# Side-chain changes in a nanobody designed against a STAS domain-containing protein

The target was a STAS domain-containing protein from an Omnitrophica bacterium.

Target sequence: MSSENSKFDQESRVEDGIVIWEVNGALRQDNLGDLKKKLGKLLHEGHHYFIFDFEGLNALDSQGIGFFISALREIRSRNGRMVLIRVDAKFAALFELTLLNRVFEMFTDLETAKKSFGPVKDKEPV

Starting nanobody, numbered sequentially along the chain: QVQLVESGGGLVQPGGSLRLSCAASGSTGDLLLMGWYRQAPGEQRESVASMNVVGRTNYADSVKGRFTISRDNAKNTVALQMNSLKPEDTAVYYCHALYFSRDIFNLYWGQGTQVTVSS

Predicted structure:
């Protein structure tokens, strides 16, 4: 196992009708299945507003970026909204070079991101 | 291969208006972003306006309130309405489009269209 193989983990909670989803470590292809399943479950449960928190993320490849693009499209198809927060400077620079900073909405902190949603309510659970 | 075709440039007096159009043709994956850059003689190319896959727009500070990017009724087409034109807006305007397919990002550019604002 290389010293670059940080364990990936993730955790979510709901605040004010918004899913706050923390992603930590190294996001690789073998982690994507669980993320896709969890997103599908949250959408099925009626959650449409998402904040992904990148503070603990230290590696992100093109397949991981592909997950976030898919998430953006799926959330939007349900009239939802997805934003990123606390994107490390190295990832922010990469996003600017590739124009992904115009594809993804990004904020520096949770409180600013929450205010950008305005008043929101989740749907009732099924 | 994606091809971008611009139209609508020309010569206009200060305070006038022009509407640029850009149509993307070909198929190479998901269209994420379309927009416009411009380049004046002796200057670097700068971003003007863009619209992403969910309809969110971005504008350069120098054009906010005067330029509006919109989607035409035709698929994969964007337009730039340029009002209150100034001599400083004189440049070649380039359409660009960002696609994503099979984990690859591809950025395409049009040939450019000249906009001249004569004082």
């Amino acid at each position: 196992m290389s010293s670059e193989n940080s364990k990936f983990d993730q955790e979510s909670r709901v605040e004010d009708g918004i899913v706050i989803w923390e992603v930590n470590g190294a996001l690789r292809q073998d982690n994507l299945g669980d993320l896709k399943k969890k997103l599908g479950k949250l959408l099925h449960e009626g959650h449409h507003y998402f904040i992904f928190d990148f503070e603990g993320l230290n590696a992100l490849d093109s397949q991981g970026i592909g997950f976030f693009i898919s998430a953006l499209r799926e959330i939007r198809s349900r009239n939802g909204r997805m934003v990123l927060i606390r994107v490390d400077a190295k990832f922010a620079a990469l996003f600017e070079l590739t124009l992904l900073n115009r594809v993804f909405e990004m904020f520096t902190d949770l409180e600013t991101a929450k205010k950008s949603f305005g008043p929101v309510k989740d749907k009732e659970p099924v | 291969q994606v091809q971008l075709v611009e139209s609508g440039g020309g010569l206009v007096q200060p305070g006038g208006s022009l509407r640029l159009s850009c149509a993307a043709s070909g198929s190479t994956g998901d269209l994420l972003l379309m927009g416009w850059y411009r380049q004046a003689p002796g200057e670097q190319r700068e971003s003007v306006a863009s619209m992403n896959v969910v309809g969110r727009t971005n504008y350069a500070d120098s054009v906010k309130g005067r330029f509006t990017i919109s989607r035409d009724n035709a698929k994969n087409t964007v337009a730039l309405q340029m009002n209150s034109l100034k001599p400083e807006d004189t440049a070649v305007y380039y359409c660009h489009a960002l696609y994503f397919s099979r984990d690859i990002f591809n950025l395409y550019w049009g040939q450019g269209t000249q906009v001249t604002v004569s004082s």

Every structure and binding outcome here came from computation rather than experiment.

## 1. L32V and V53E

Binder L32 (CDR1) lay against target I69 and V103, while binder V53 (CDR2) grazed target L72 and R73. Against the starting design, L32V with V53E was predicted to leave a far poorer binder. No reliable pose emerged. Shortening the leucine and placing a charge near a hydrophobic patch may each have contributed.

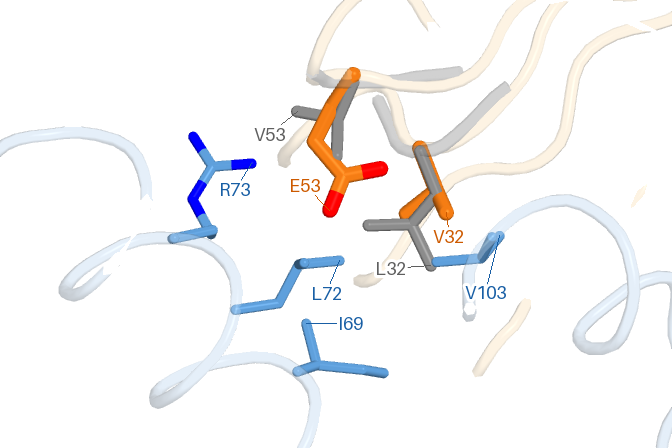
L32V and V53E overlaid on the earlier pose near target I69, L72, R73 and V103, with old side chains gray, new ones orange and target residues blue. Throughout, dashed lines are the polar contacts of just the one model drawn; a bond that most other predictions lack is treated as absent in the text.

## 2. V53F, V54T and N106S

Next to the lightly engaged V53, binder V54 rested on target L72 and R76; N106 (CDR3) had no steady partner. Benchmarked against the starting design, the mutant ranked far higher for predicted binding and became the parent sequence. F53 packed against target L72 and R73, while T54 kept valine's contacts and added a backbone hydrogen bond to target R76. S106 remained free. Fuller coverage of this helix plausibly outweighed the lost contacts of binder D30 with target R73 and binder L33 with target L99.

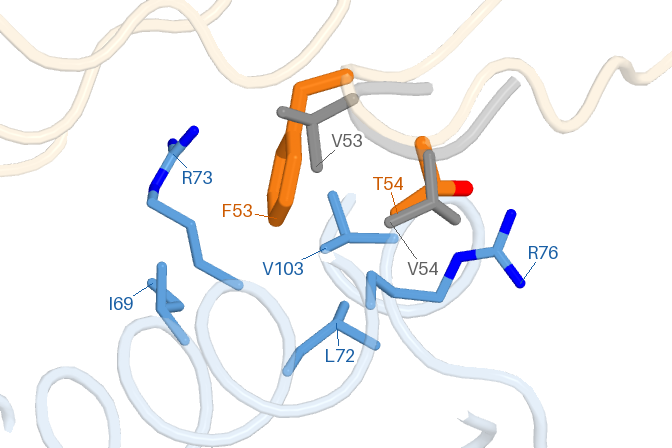
V53F and V54T near target L72, R73 and R76.

## 3. R56G and L98G

Binder R56 (CDR2) hydrogen-bonded to the backbone of target R102 and lay against target E105; binder L98 (CDR3) contacted target L99. With both changed to glycine, the interface was predicted to become much weaker. The pose was uncertain, but removing both side chains probably sacrificed polar and hydrophobic anchorage together.

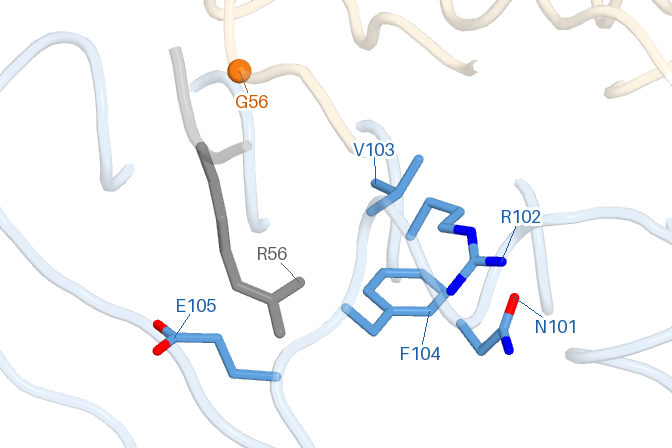
R56G near target R102 and E105.

## 4. L32Y and F100Y

Binder L32 and F100 (CDR3) both contacted target I69, with F100 also covering target G66. In the double tyrosine mutant, the predicted interaction was greatly weakened. No dependable pose resulted; extra bulk and hydroxyl groups may have suited this nonpolar surface poorly.

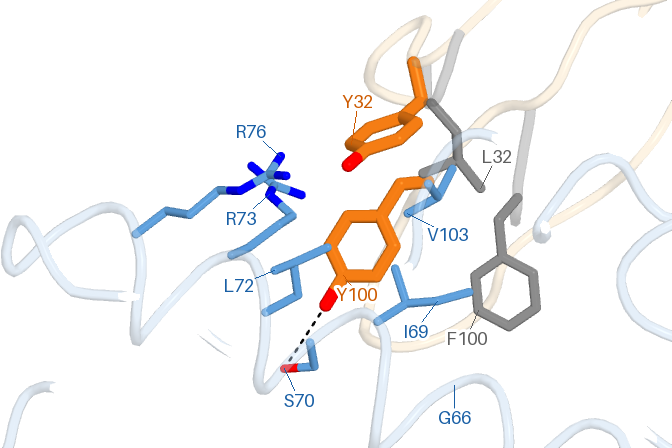
L32Y and F100Y near target G66 and I69.

## 5. L32N, D103V and F105L

Binder L32 contacted target I69. In CDR3, D103 touched target Q63 and made a backbone hydrogen bond to target S62, while F105 covered target I65, I69 and L100. Against the parent sequence, the three changes were predicted to yield a much poorer binder. The mutant could not be placed confidently, although a polar asparagine facing isoleucine was one plausible liability.

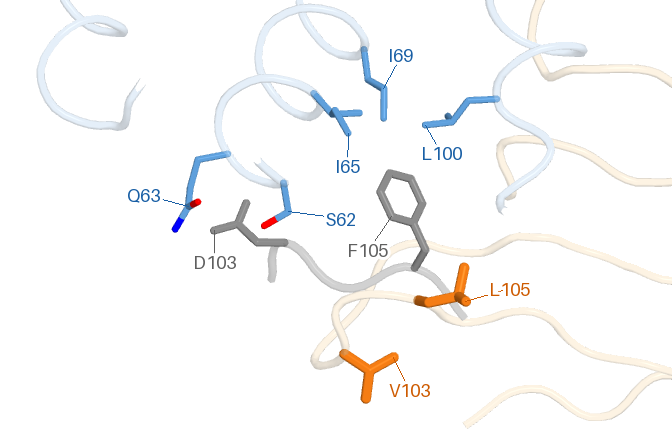
F105L and D103V overlaid on the earlier pose near target S62, Q63, I65, I69 and L100.

## 6. L32F and F53H

Binder L32 sat on target I69, and binder F53 on target L72 and R73. Compared with the parent sequence, this mutant ranked far lower for predicted binding. Its pose was unresolved. Phenylalanine may have crowded position 32, or the more polar histidine may have covered the target leucine less well.

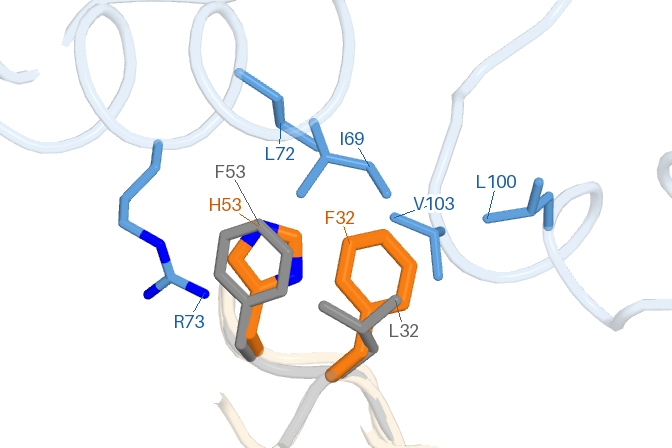
L32F and F53H overlaid on the earlier pose near target I69, L72 and R73.

## 7. N52A and D103G

Binder N52 (CDR2) hydrogen-bonded to the backbone of target R102 and V103 and packed against the latter; binder D103 met target S62 and Q63. With N52A and D103G, the interface was predicted to become stronger, and the mutant became the parent sequence. A52 retained only the packing, and G103 merely brushed target S62. However, binder R56 gained hydrogen bonds to the backbone of target N101 and F104, and binder L31 formed a backbone hydrogen bond to target R73. Smaller residues perhaps let the loops resettle, although binder F105 left target I65 and I69.

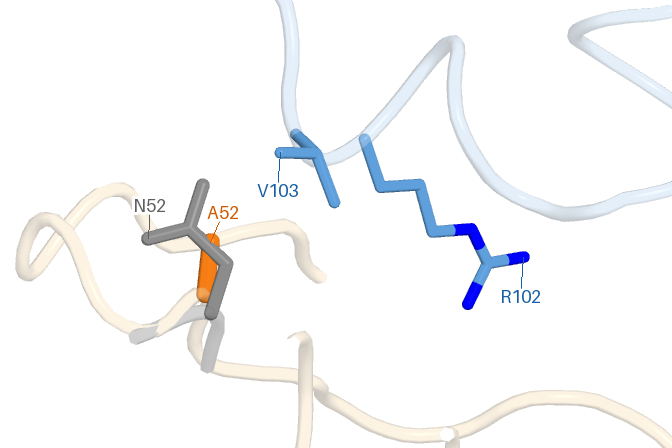
N52A near target R102 and V103.

## 8. F105L and L107N

Binder F105 now lay on target T98 and L100, while L107 (CDR3) had no steady contact. In the mutant, the predicted interaction was strengthened, and both changes passed into the parent sequence. L105 kept both partners, and N107 grazed target L99. Binder D30 gained a salt bridge to target R73 and binder S50 a hydrogen bond to target R102, while binder A52 and F100 lost target V103 and I65, respectively. The benefit may therefore have been indirect. F105L had also featured in mutant 5, suggesting that its context or companion changes mattered.

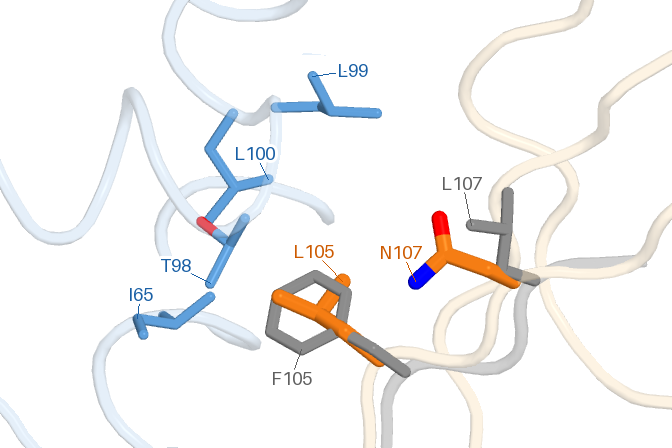
F105L and L107N near target T98, L99 and L100.

## 9. L33M, S50L and L105R

Binder L33 (CDR1) contacted target L99 and R102, S50 (CDR2) hydrogen-bonded to that arginine, and binder L105 covered target T98 and L100. Against the parent sequence, these changes were predicted to leave a far poorer binder. No trustworthy pose emerged. Losing the serine hydroxyl and putting a charge on a largely nonpolar patch were both plausible costs.

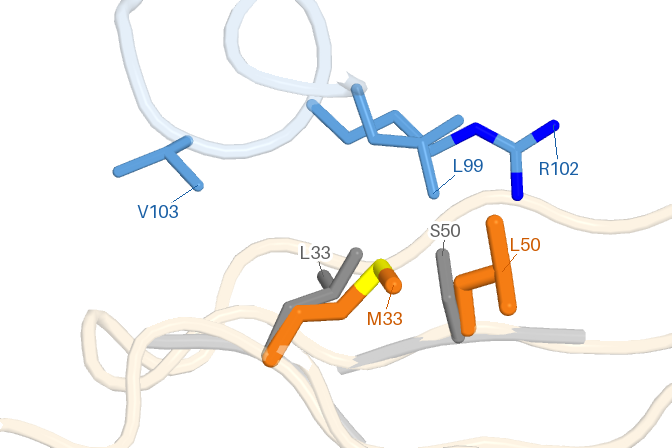
L33M and S50L overlaid on the earlier pose near target L99 and R102.

## 10. F53Y and R56H

Binder F53 rested on target L72 and R73, while binder R56 bonded to the backbone of target N101, R102 and F104 and touched target E105. Benchmarked against the parent sequence, the mutant ranked lower for predicted binding. Y53 kept the packing and added a hydrogen bond to the target R73 backbone, but binder L31 lost its bond to that residue. H56 scarcely reached target R102, probably being too short to reproduce arginine's network.

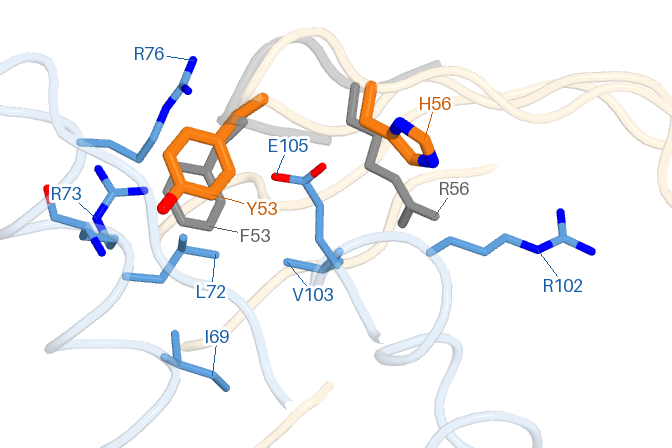
F53Y and R56H near target L72, R73, R102 and E105.

## 11. L33Y and R56L

Binder L33 lay against target L99 and R102, and binder R56 gripped the target backbone nearby. With L33Y and R56L, the interface was expected to become much weaker. Y33 retained both partners, but L56 only packed against target E105, and binder S50 lost its bond to target R102. Since leucine's side chain cannot donate hydrogen bonds, lost polar anchorage was a likely cause.

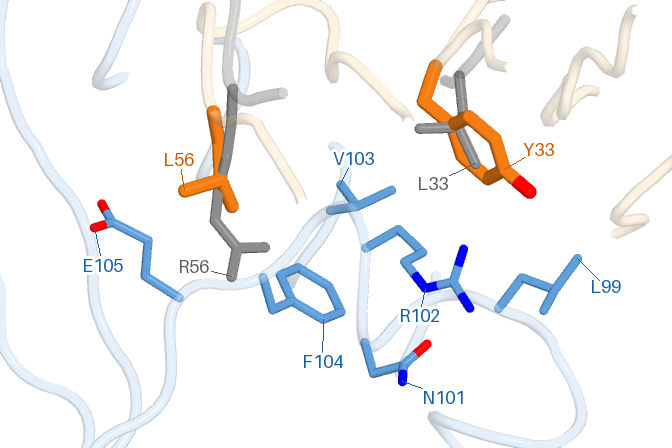
R56L and L33Y near target L99, N101, R102, F104 and E105.

## 12. S50F and F100K

Binder S50 hydrogen-bonded to target R102, and binder F100 covered target G66 and I69. In this mutant, the predicted interaction was severely weakened. The pose was unreliable, but phenylalanine could not supply serine's bond, and lysine was probably a poor match for the flat, nonpolar surface at a helical glycine.

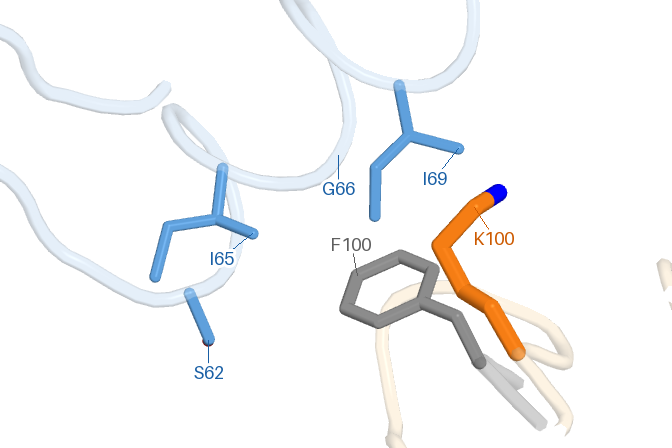
F100K overlaid on the earlier pose near target G66 and I69.

## 13. L31Q and L33W

Binder L31 (CDR1) bonded through its backbone to target R73, while binder L33 contacted target L99 and R102. Against the parent sequence, L31Q with L33W was predicted to give a much poorer binder. Both positions kept their contacts, and W33 added a hydrogen bond to the target L99 backbone. Binder L32 and Y37 also reached target V103 and R102, respectively. Yet the binder's D30 salt bridge and S50 hydrogen bond disappeared, suggesting that the larger ring displaced more useful interactions.

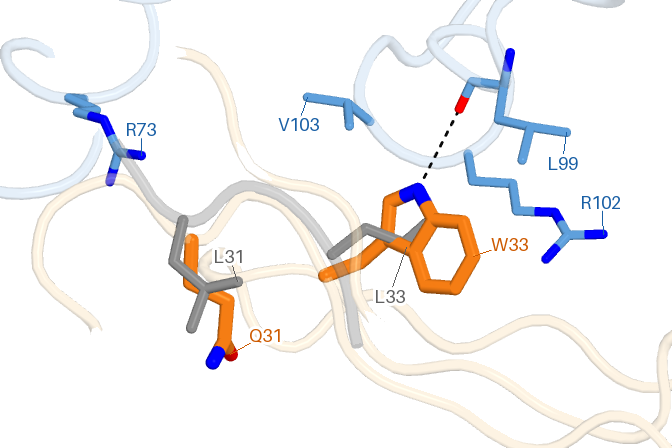
L33W and L31Q near target R73, L99 and R102.

## 14. T28D, N58D and R102S

The binder's T28 (CDR1) and its own R102 (CDR3) had no steady contacts; binder N58 (CDR2) lay against the target's R102. The mutant ranked about equally with the parent sequence for predicted binding and was not carried forward. D28 and S102 stayed unengaged, which probably explained their tolerance. D58 only grazed target R102 despite its complementary charge, and binder R56 lost contact with that residue's backbone and with target E105, at no evident net cost.

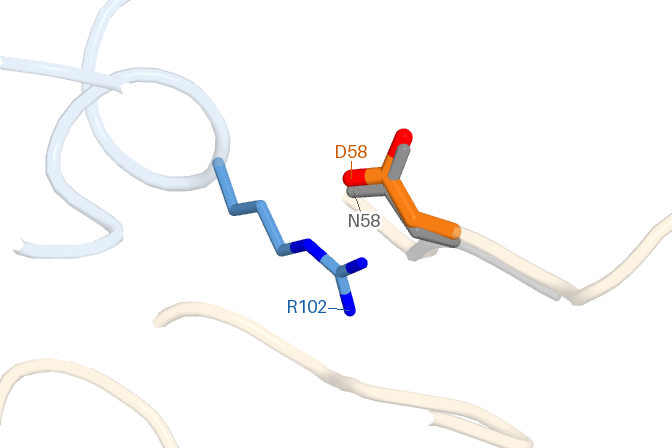
N58D near target R102.

## 15. D30R and F53Y

Binder D30 (CDR1) formed a salt bridge with target R73, while binder F53 packed against target L72 and R73. With these changes, the interface was predicted to become far weaker. No confident placement was found. Repulsion between arginines was the likelier culprit, since Y53 had retained its packing in mutant 10.

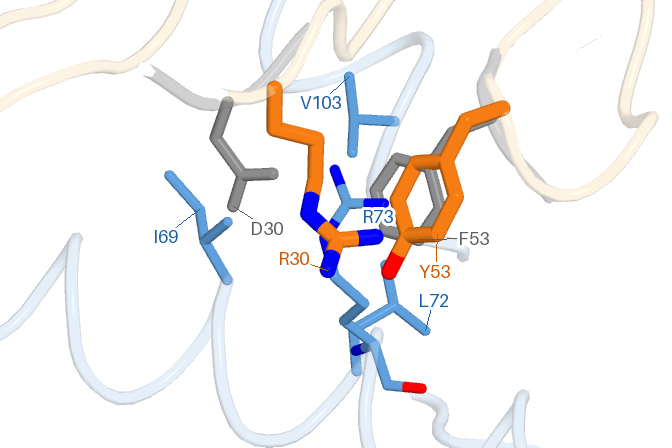
F53Y and D30R overlaid on the earlier pose near target L72 and R73.

## 16. S50Y and N107L

Binder S50 hydrogen-bonded to target R102, and binder N107 brushed target L99. In the mutant, the predicted interaction was weakened. Y50 and L107 packed against those respective partners, and binder L32 and F53 reached target V103. Target R102 gained a hydrogen bond from binder Y37 but lost binder N58 and the serine bond. Added bulk apparently did not compensate for disturbing this arginine's surroundings.

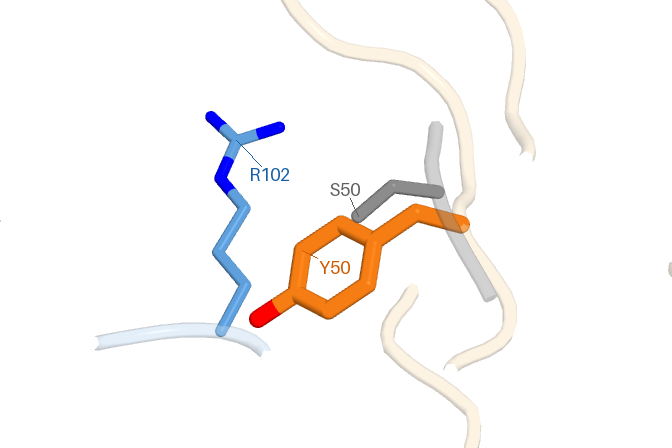
S50Y near target R102.

## 17. L32I, L98G and G103R

Binder L32 contacted target I69, binder L98 grazed target T98 and L99, and binder G103 brushed target S62. Against the parent sequence, the changes were predicted to leave a far poorer binder. I32 additionally reached target V103, R103 packed against target S62 and Q63, and G98 lost contact. These contacts did not explain so large a decline; altered loop shape was one possibility.

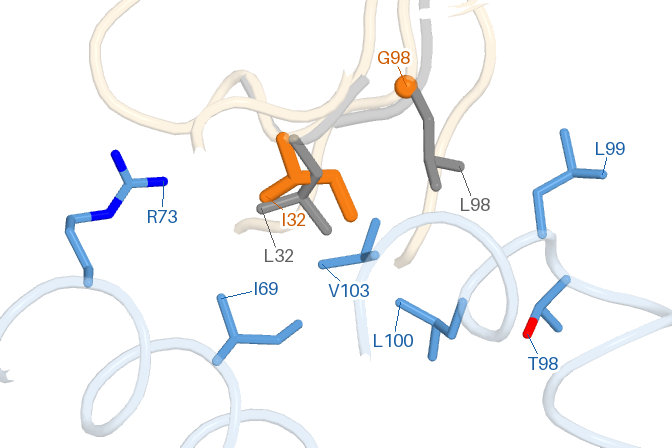
L32I and L98G near target I69, T98, L99 and V103.

## What the predictions favored

Mutant 8 was the best design overall, with a confidently modelled interface and far better predicted binding than the start. It carried N52A, V53F, V54T, D103G, F105L, N106S and L107N.

Final sequence: QVQLVESGGGLVQPGGSLRLSCAASGSTGDLLLMGWYRQAPGEQRESVASMAFTGRTNYADSVKGRFTISRDNAKNTVALQMNSLKPEDTAVYYCHALYFSRGILSNYWGQGTQVTVSS

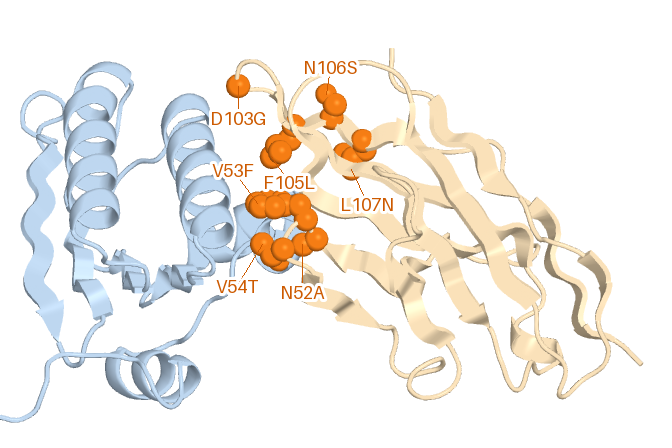
The final complex, with the target pale blue, the binder pale orange and side chains differing from the start as orange spheres.

Because changes always came in groups, individual preferences remained inferences. The predictions favored hydrophobic coverage of the target: binder L32 and F100 around target G66 and I69, an aromatic F53 with T54 along target L72, R73 and R76, and binder L33 and L105 over target T98 to L100.

They also favored polar anchors: an acidic binder D30 facing target R73, small hydroxyl-bearing residues at binder 47 and 50 for target R102, and a long hydrogen-bond donor, binder R56, for the target backbone at N101, R102 and F104. Small residues at binder 52 and 103 accompanied improvement.

The changes to avoid, by these predictions, were replacing binder L32 or R56, enlarging binder 33 or 50, putting glycine at binder 98, and introducing charge against the target's nonpolar patches or a positive charge opposite target R73.